Interviewer: The target is the toxin Doc from Candidatus Anoxychlamydiales bacterium: MKTYFLSYEQILFIHKNQIKNYGGIYSIRDKNLLKSAIAQPKITFKGKYLHPNIFQMAAAYLFHIVNNHPFIDGNKRTGLVAALIFLEINNIVFKESNEKVEKNVLKIAQGKMDKNEIAIWLKSRSK

The starting minibinder is: MDIFIVLLKRLLGVDVEEIIKNDEKAREKFDNFLRFLKEEIEKFDDDDDEEDDEKFVDKMFDKMDEFVEELK

Predicted starting complex, target first:
Amino acid sequence: MKTYFLSYEQILFIHKNQIKNYGGIYSIRDKNLLKSAIAQPKITFKGKYLHPNIFQMAAAYLFHIVNNHPFIDGNKRTGLVAALIFLEINNIVFKESNEKVEKNVLKIAQGKMDKNEIAIWLKSRSK
Amino acid sequence: MDIFIVLLKRLLGVDVEEIIKNDEKAREKFDNFLRFLKEEIEKFDDDDDEEDDEKFVDKMFDKMDEFVEELK
Repeated sequence: MKTYFLSYEQILFIHKNQIKNYGGIYSIRDKNLLKSAIAQPKITFKGKYLHPNIFQMAAAYLFHIVNNHPFIDGNKRTGLVAALIFLEINNIVFKESNEKVEKNVLKIAQGKMDKNEIAIWLKSRSK
Repeated sequence: MDIFIVLLKRLLGVDVEEIIKNDEKAREKFDNFLRFLKEEIEKFDDDDDEEDDEKFVDKMFDKMDEFVEELK
């Protein structure tokens, strides 16, 4: 089964949309940190993905965009939406209450939730 | 082109797949729009500075908005 990854341009689309709809400064803070974050889900070692399932890949988008802080504003929103769109283009629908999503994204930004914990959470709320 | 269908639906609230299902003129407009996007993305040089990347995205968003208006 082929995995569809988000491109650099598609992440920029997501960011622009989040700034347009929810406010903040529309600016890339560090392009290299952005490229590093979006490369993580598809990193391979000896021909195998370091994130061996779809939920760990989605968790990598969310975790690394949030924590690399590549944008001036909208890092949490962009990281979340990137992970959810990544799941959807791979035919997985994530459903969670807004309250729980906000709580968990804050934990991720605070370093209180690692990629494995994120992947377990995403899987538990996906079909 | 599942990625752009998902992007239009989730970012702009436009279910383009449903709209073009029974409307050949809307399908033609979507095909032309996709062709434009693909051509612009192929010209995009991600080695440009951040400000040029931001301008590229603004241009693409303007085109997405124009496409959405054409469907109304």

All structures and binding effects here are computed predictions, not measurements.

The binder's loop residue Phe44 rests against the target's Tyr8 and Glu9. Would Phe44→Leu count as an affinity-maturing change?

Designer: No, predicted affinity stays flat. Leucine keeps the target's Glu9 but lets go of Tyr8, suggesting that this aromatic contact is dispensable. The starting design remains the baseline.

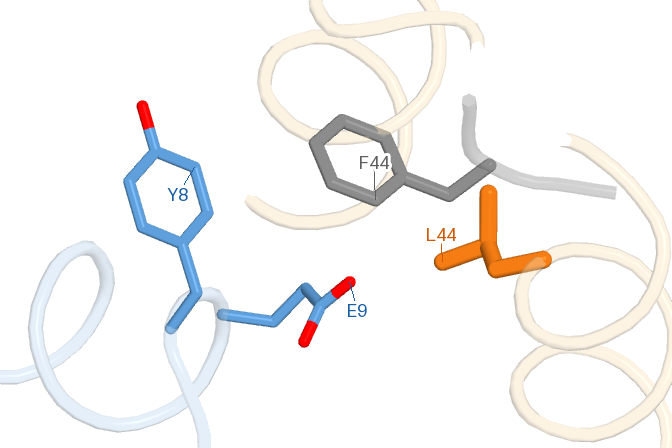
Phe44→Leu beside target Tyr8 and Glu9, with the old side chain gray, the new one orange and target residues blue. Each close-up shows one of several predicted models, with close polar atoms joined by dashes; the discussion ignores those that don't recur across predictions.

Interviewer: Asp65, in the binder's fourth helix, forms a salt bridge with target Lys20. Is Asp65→Glu worth pursuing for binding?

Designer: Yes, it is predicted to bind better and becomes the baseline. The bridge persists, while binder Phe61 loses contact with target Phe13. The longer glutamate may reach the lysine more comfortably, though the contacts alone don't explain the gain.

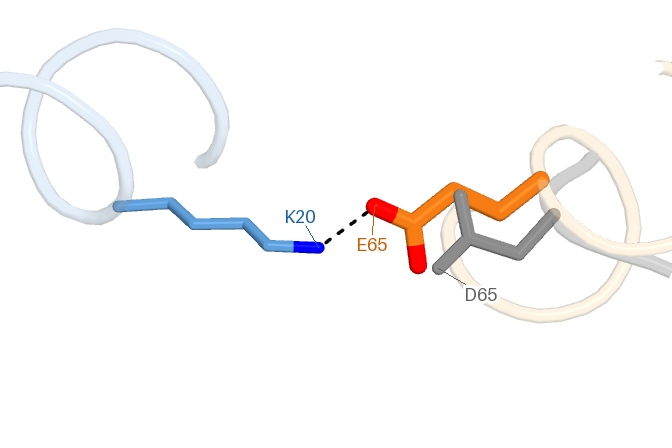
Asp65→Glu with target Lys20.

Interviewer: Ile41, in the binder's third helix, touches target Glu9. Does Ile41→Val strengthen, weaken or preserve binding?

Designer: It weakens it, by this prediction, so isoleucine stays. Valine still touches that glutamate. Being a carbon smaller, it may fill the space less well, but no lost contact accounts for the result.

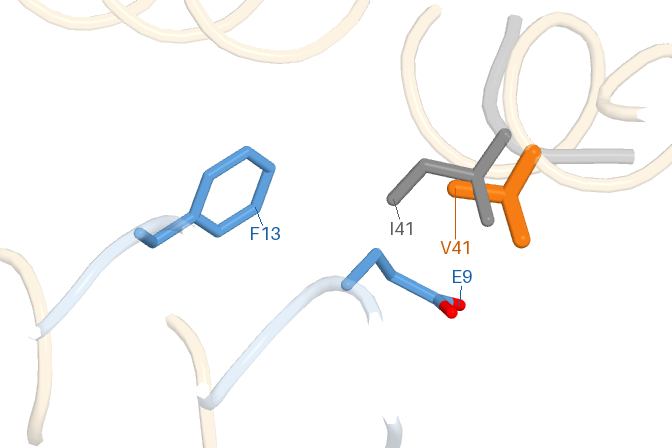
Ile41→Val near target Glu9 and Phe13.

Interviewer: In the binder's first helix, Leu11 lies against target Phe13, Ile14 and Asn17, with a backbone hydrogen bond to Asn17. In its fourth, Glu54 meets the target's Tyr26, Ser27 and Ile28 loop, hydrogen-bonding to Tyr26 and Ile28. Where does Leu11→Arg/Glu54→Pro stand against the baseline?

Designer: Far behind in predicted binding, and it is dropped. No reliable bound arrangement emerges, so I can't describe new contacts. Arginine brings charge to a largely hydrophobic patch, and proline can disrupt a helix; either could be responsible.

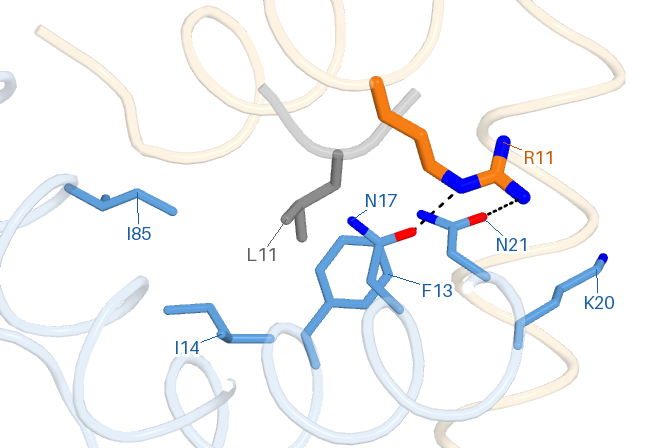
Leu11→Arg near target Phe13, Ile14 and Asn17.

Interviewer: On the binder's fourth helix, Val57 touches target Leu12, Phe13 and Lys16, while Phe61 touches target Lys16 and Asn17. Would Val57→Ile/Phe61→Met mature affinity?

Designer: Yes, predicted affinity improves, and both changes enter the baseline. Isoleucine keeps valine's partners, while methionine holds target Lys16 and trades Asn17 for Phe13. A flexible chain may fit against that ring more easily, but this candidate can't separate the two changes.

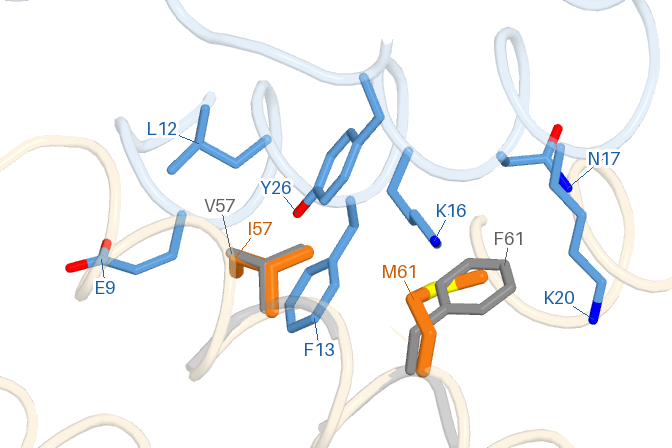
Val57→Ile/Phe61→Met with target Leu12, Phe13, Lys16 and Asn17.

Interviewer: Nearby, binder Asp58 makes a salt bridge to target Lys16, and touches and hydrogen-bonds to target Tyr26. Is Asp58→Asn worth pursuing?

Designer: Not for binding, which is predicted to be unchanged, so aspartate stays. Asparagine hydrogen-bonds to the lysine and still touches the tyrosine, without bonding to it. A neutral polar group apparently suffices.

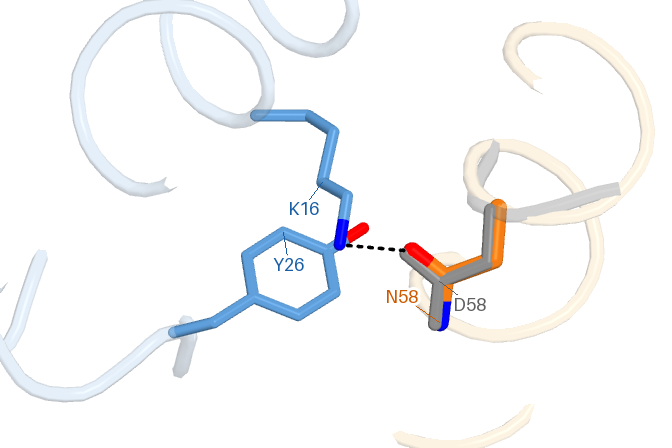
Asp58→Asn with target Lys16 and Tyr26.

Interviewer: Phe4, in the binder's first helix, leans on target Phe13. What is your best estimate for Phe4→Tyr?

Designer: It strengthens predicted binding and joins the baseline. Tyrosine keeps that contact while also touching and hydrogen-bonding to target Gln10. Binder Leu7 now reaches that glutamine too, and binder Ile57 reaches target Glu9. The hydroxyl probably helps by adding a polar anchor without sacrificing the ring.

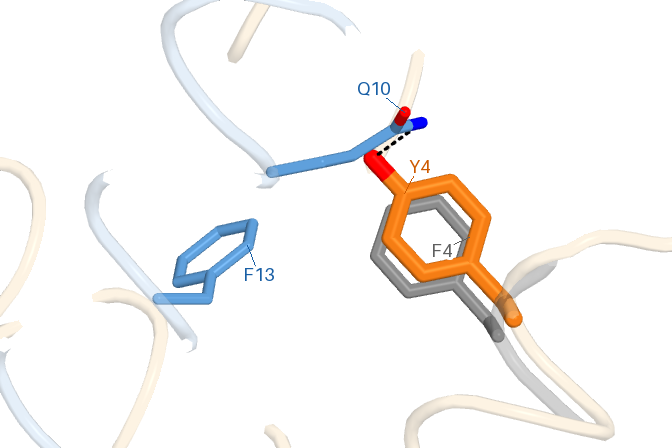
Phe4→Tyr with target Gln10 and Phe13.

Interviewer: Phe56, in the binder's fourth helix, has no lasting contact with the target. Where does Phe56→Leu stand?

Designer: Far behind the baseline, as modelled, so phenylalanine stays. Leucine touches target Glu9, and some contacts appear elsewhere, but binder Tyr4 no longer rests against target Gln10 and Phe13. The ring at position 56 may support the binder's own fold and so position its helices.

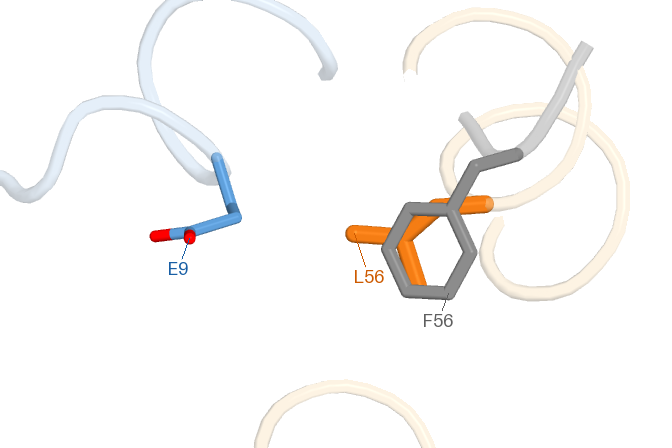
Phe56→Leu near target Glu9.

Interviewer: The binder's loop residue Asp48 makes a backbone hydrogen bond to target Lys31. Would Asp48→Gly mature affinity?

Designer: No, computed affinity stays flat, and the baseline stands. Glycine makes the same bond, which presumably needs no side chain.

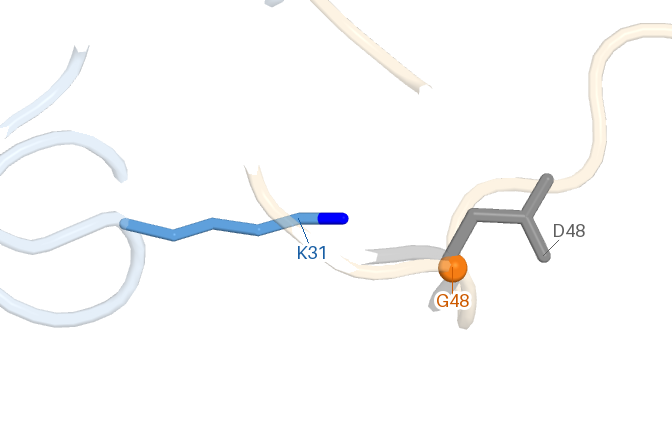
Asp48→Gly with target Lys31.

Interviewer: Lys9, in the binder's first helix, only grazes target Glu88. Is Lys9→Leu worth pursuing?

Designer: No, it is expected to bind far worse, so lysine stays. Leucine finds no stable partner on the target, and binder Tyr4 loses its bond to target Gln10 and its contact with Phe13. Losing a positive charge near the glutamate, or adding an exposed hydrophobic group, may shift the helix.

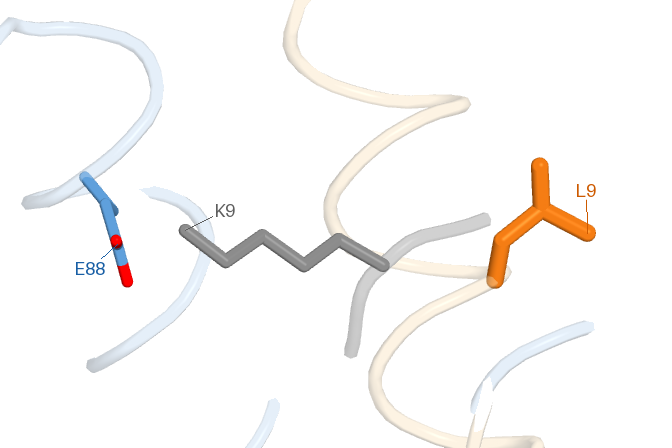
Lys9→Leu near target Glu88.

Interviewer: Binder Leu11 sits against target Phe13, Ile14 and Asn17, and binder Met64 meets the same Phe13 from the fourth helix. Does Leu11→Phe/Met64→Ala strengthen, weaken or preserve binding?

Designer: It greatly weakens predicted binding, and neither change is kept. Phenylalanine additionally reaches target Val81 and Ile85 but loses the backbone bond to Asn17. Alanine hardly reaches target Phe13, and binder Tyr4 loses its target contacts. Crowding at one position or a gap at the other could be to blame.

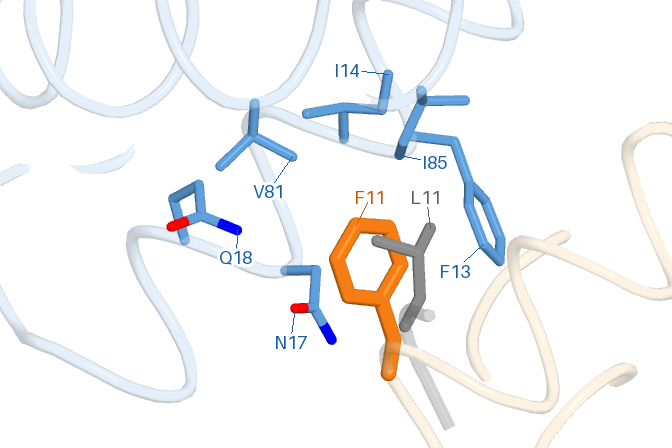
Leu11→Phe among target Phe13, Ile14, Asn17, Val81 and Ile85.

Interviewer: Binder Ile57 touches target Glu9, Leu12, Phe13 and Lys16. Where does the reversal Ile57→Val stand?

Designer: Level with the baseline in predicted binding, so isoleucine stays. Valine gives up only the glutamate contact. This suggests that binder Met61 supplies most of the earlier paired gain, although the binder now also carries Tyr4.

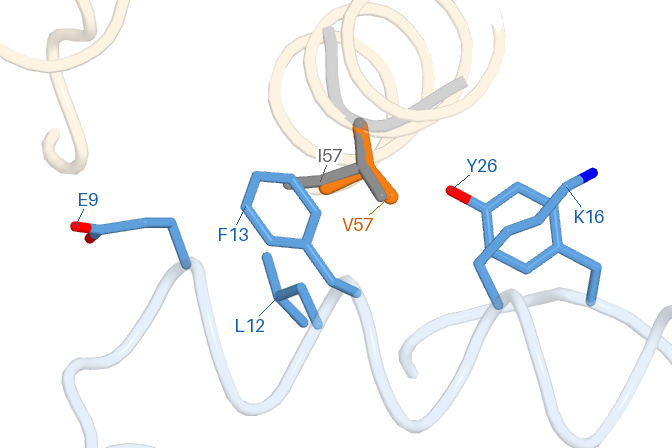
Ile57→Val with target Glu9, Leu12, Phe13 and Lys16.

Interviewer: With binder Ile57 in that same patch and binder Met64 against target Phe13, would Ile57→Leu/Met64→Leu mature affinity?

Designer: No, it sharply erodes predicted affinity and is dropped. Binder Leu57 keeps only target Leu12 and Lys16, and binder Leu64 has no consistent target contact. Binder Glu54 also loses part of its hold on the target loop. Both changed positions leave target Phe13, so shape seems to matter beyond hydrophobicity, though I can't apportion the loss.

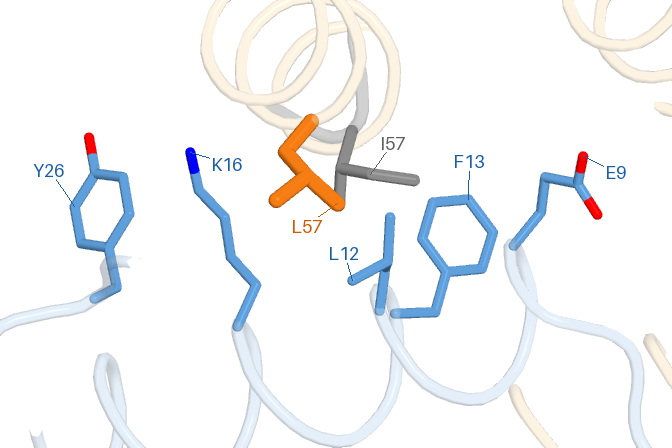
Ile57→Leu near target Glu9, Leu12, Phe13 and Lys16.

Interviewer: Binder Ile57 and Asp58 both meet target Lys16, with the aspartate also bonded to target Tyr26. Is Ile57→Val/Asp58→Asn worth pursuing?

Designer: Not for binding; the prediction is unchanged, as is the baseline. Valine loses target Glu9, while asparagine hydrogen-bonds to the lysine and merely touches the tyrosine. These individually tolerated changes appear compatible together.

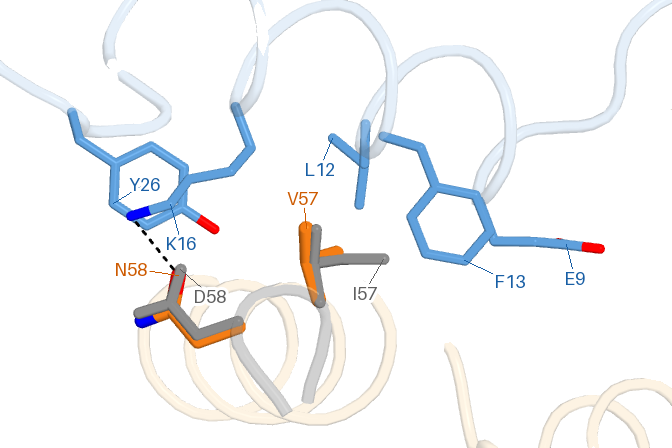
Ile57→Val/Asp58→Asn with target Leu12, Phe13, Lys16 and Tyr26.

Interviewer: Back at binder Phe44, which lies on target Tyr8 and Glu9, what is your estimate for Phe44→Tyr?

Designer: It preserves binding, by this prediction, and isn't adopted. Tyrosine makes no persistent target contact, and binder Asp46 loses its backbone bond to target Lys35. Again, the contacts at position 44 seem to contribute little.

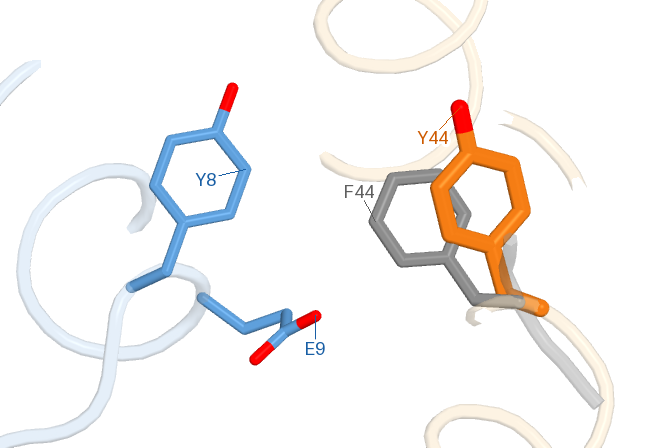
Phe44→Tyr near target Tyr8 and Glu9.

Interviewer: Binder Leu11 nestles against target Phe13, Ile14 and Asn17. Where does Leu11→Gly stand on its own?

Designer: Far behind the baseline in computed binding, so leucine stays. The backbone bond to target Asn17 survives, but the side-chain packing disappears, and binder Tyr4 and Leu7 lose target Gln10. Leucine's bulk probably seats the first helix, which glycine may also destabilize.

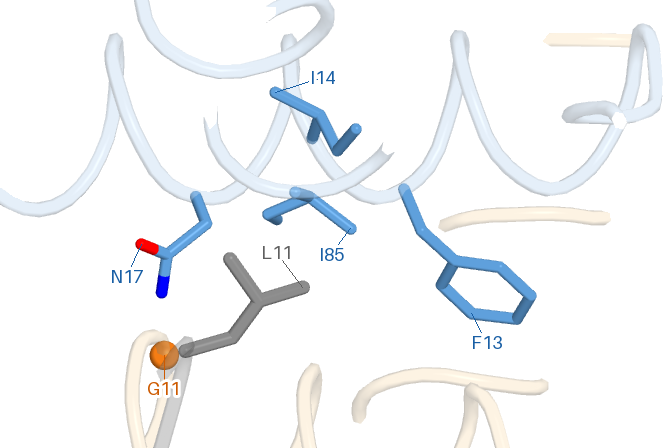
Leu11→Gly near target Phe13, Ile14, Asn17 and Ile85.

Interviewer: Binder Asp48 has that backbone bond to target Lys31. Would Asp48→Glu be affinity-maturing?

Designer: No, predicted affinity is flat, and aspartate stays. Glutamate keeps the bond just as glycine does, consistent with the side chain mattering little.

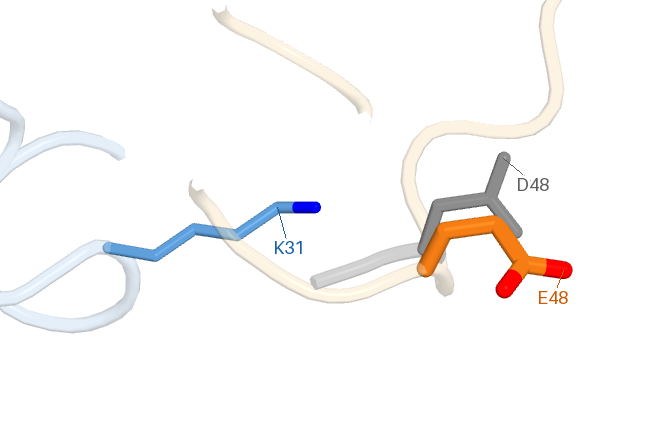
Asp48→Glu with target Lys31.

Interviewer: Binder Asp58 still pairs with target Lys16 and Tyr26. Is Asp58→Asn alone worth pursuing now that the baseline carries Tyr4?

Designer: Not for binding, which again is predicted to hold steady, so it isn't kept. A hydrogen bond replaces the salt bridge, probably compensating for it, and target Tyr26 remains in contact without its bond.

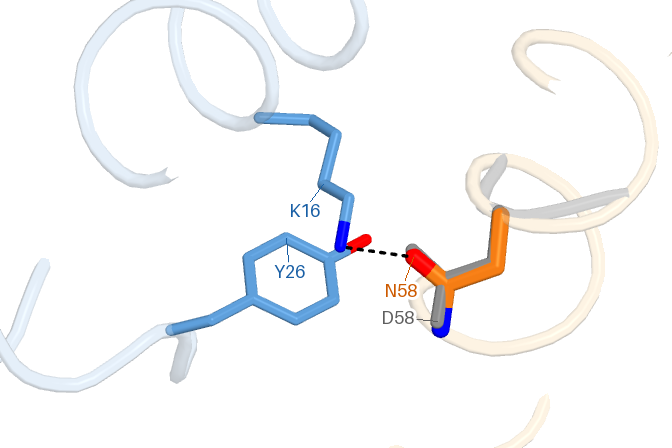
Asp58→Asn beside target Lys16 and Tyr26.

Interviewer: Binder Ile41 now touches target Glu9 and Phe13. Binder Glu54 lies along target Tyr26, Ser27 and Ile28, with hydrogen bonds to Tyr26 and the Ile28 backbone. Does Ile41→Asn/Glu54→Ala strengthen, weaken or preserve binding?

Designer: It weakens it greatly, by this prediction, and is dropped. Asparagine only brushes target Glu9, and alanine retains just a contact with target Tyr26, without either bond. Binder Tyr4 also loses its partners. Lost hydrophobic packing, a released loop, or both could explain it.

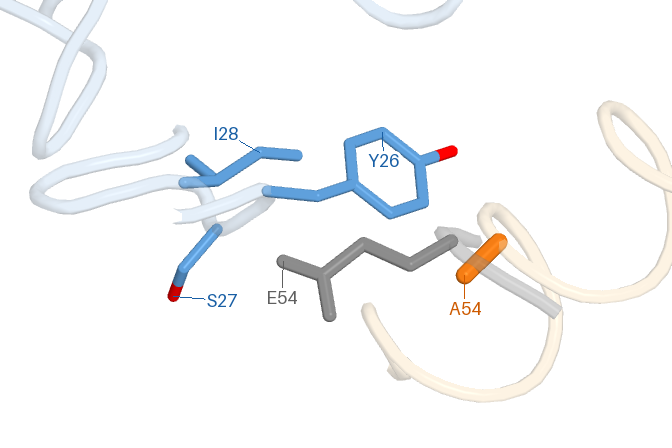
Glu54→Ala near target Tyr26, Ser27 and Ile28.

Interviewer: Which design comes out best overall?

Designer: The one carrying Phe4→Tyr/Val57→Ile/Phe61→Met/Asp65→Glu. It is predicted to bind far better than the start, with a confidently modelled interface: MDIYIVLLKRLLGVDVEEIIKNDEKAREKFDNFLRFLKEEIEKFDDDDDEEDDEKFIDKMMDKMEEFVEELK

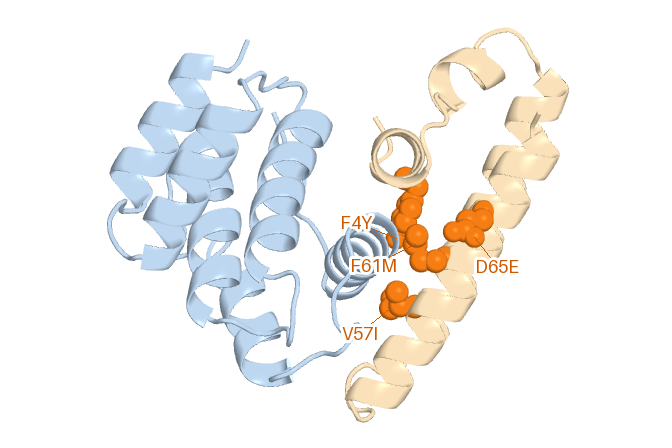
The final complex, with the target pale blue, the binder pale orange and side chains that differ from the start as orange spheres.

Interviewer: What does this target want from a binder?

Designer: The predictions favor closely fitted hydrophobic side chains around target Phe13, supplied by binder Leu11, Ile41, Ile57, Met60, Met61 and Met64. On the binder, position 11 favors leucine over glycine, 41 prefers isoleucine to valine, and 57 accepts either of those two. Position 60 is never varied.

Around that patch, they favor binder Tyr4 bonding to target Gln10 and binder Glu65 pairing with target Lys20. Binder Glu54 looks worth keeping against the target's Tyr26 loop, although it is only ever changed alongside another residue. Binder position 58 takes aspartate or asparagine, and 44 and 48 tolerate the replacements tried.

They argue against putting leucine in place of binder Lys9 or Phe56, even though those residues scarcely meet the target. They also disfavor the paired changes that disturb binder Leu11, Glu54 or Met64. Most of the large predicted losses coincide with binder Tyr4 losing contact with target Gln10 or Phe13, so the designs they favor keep the first helix seated there.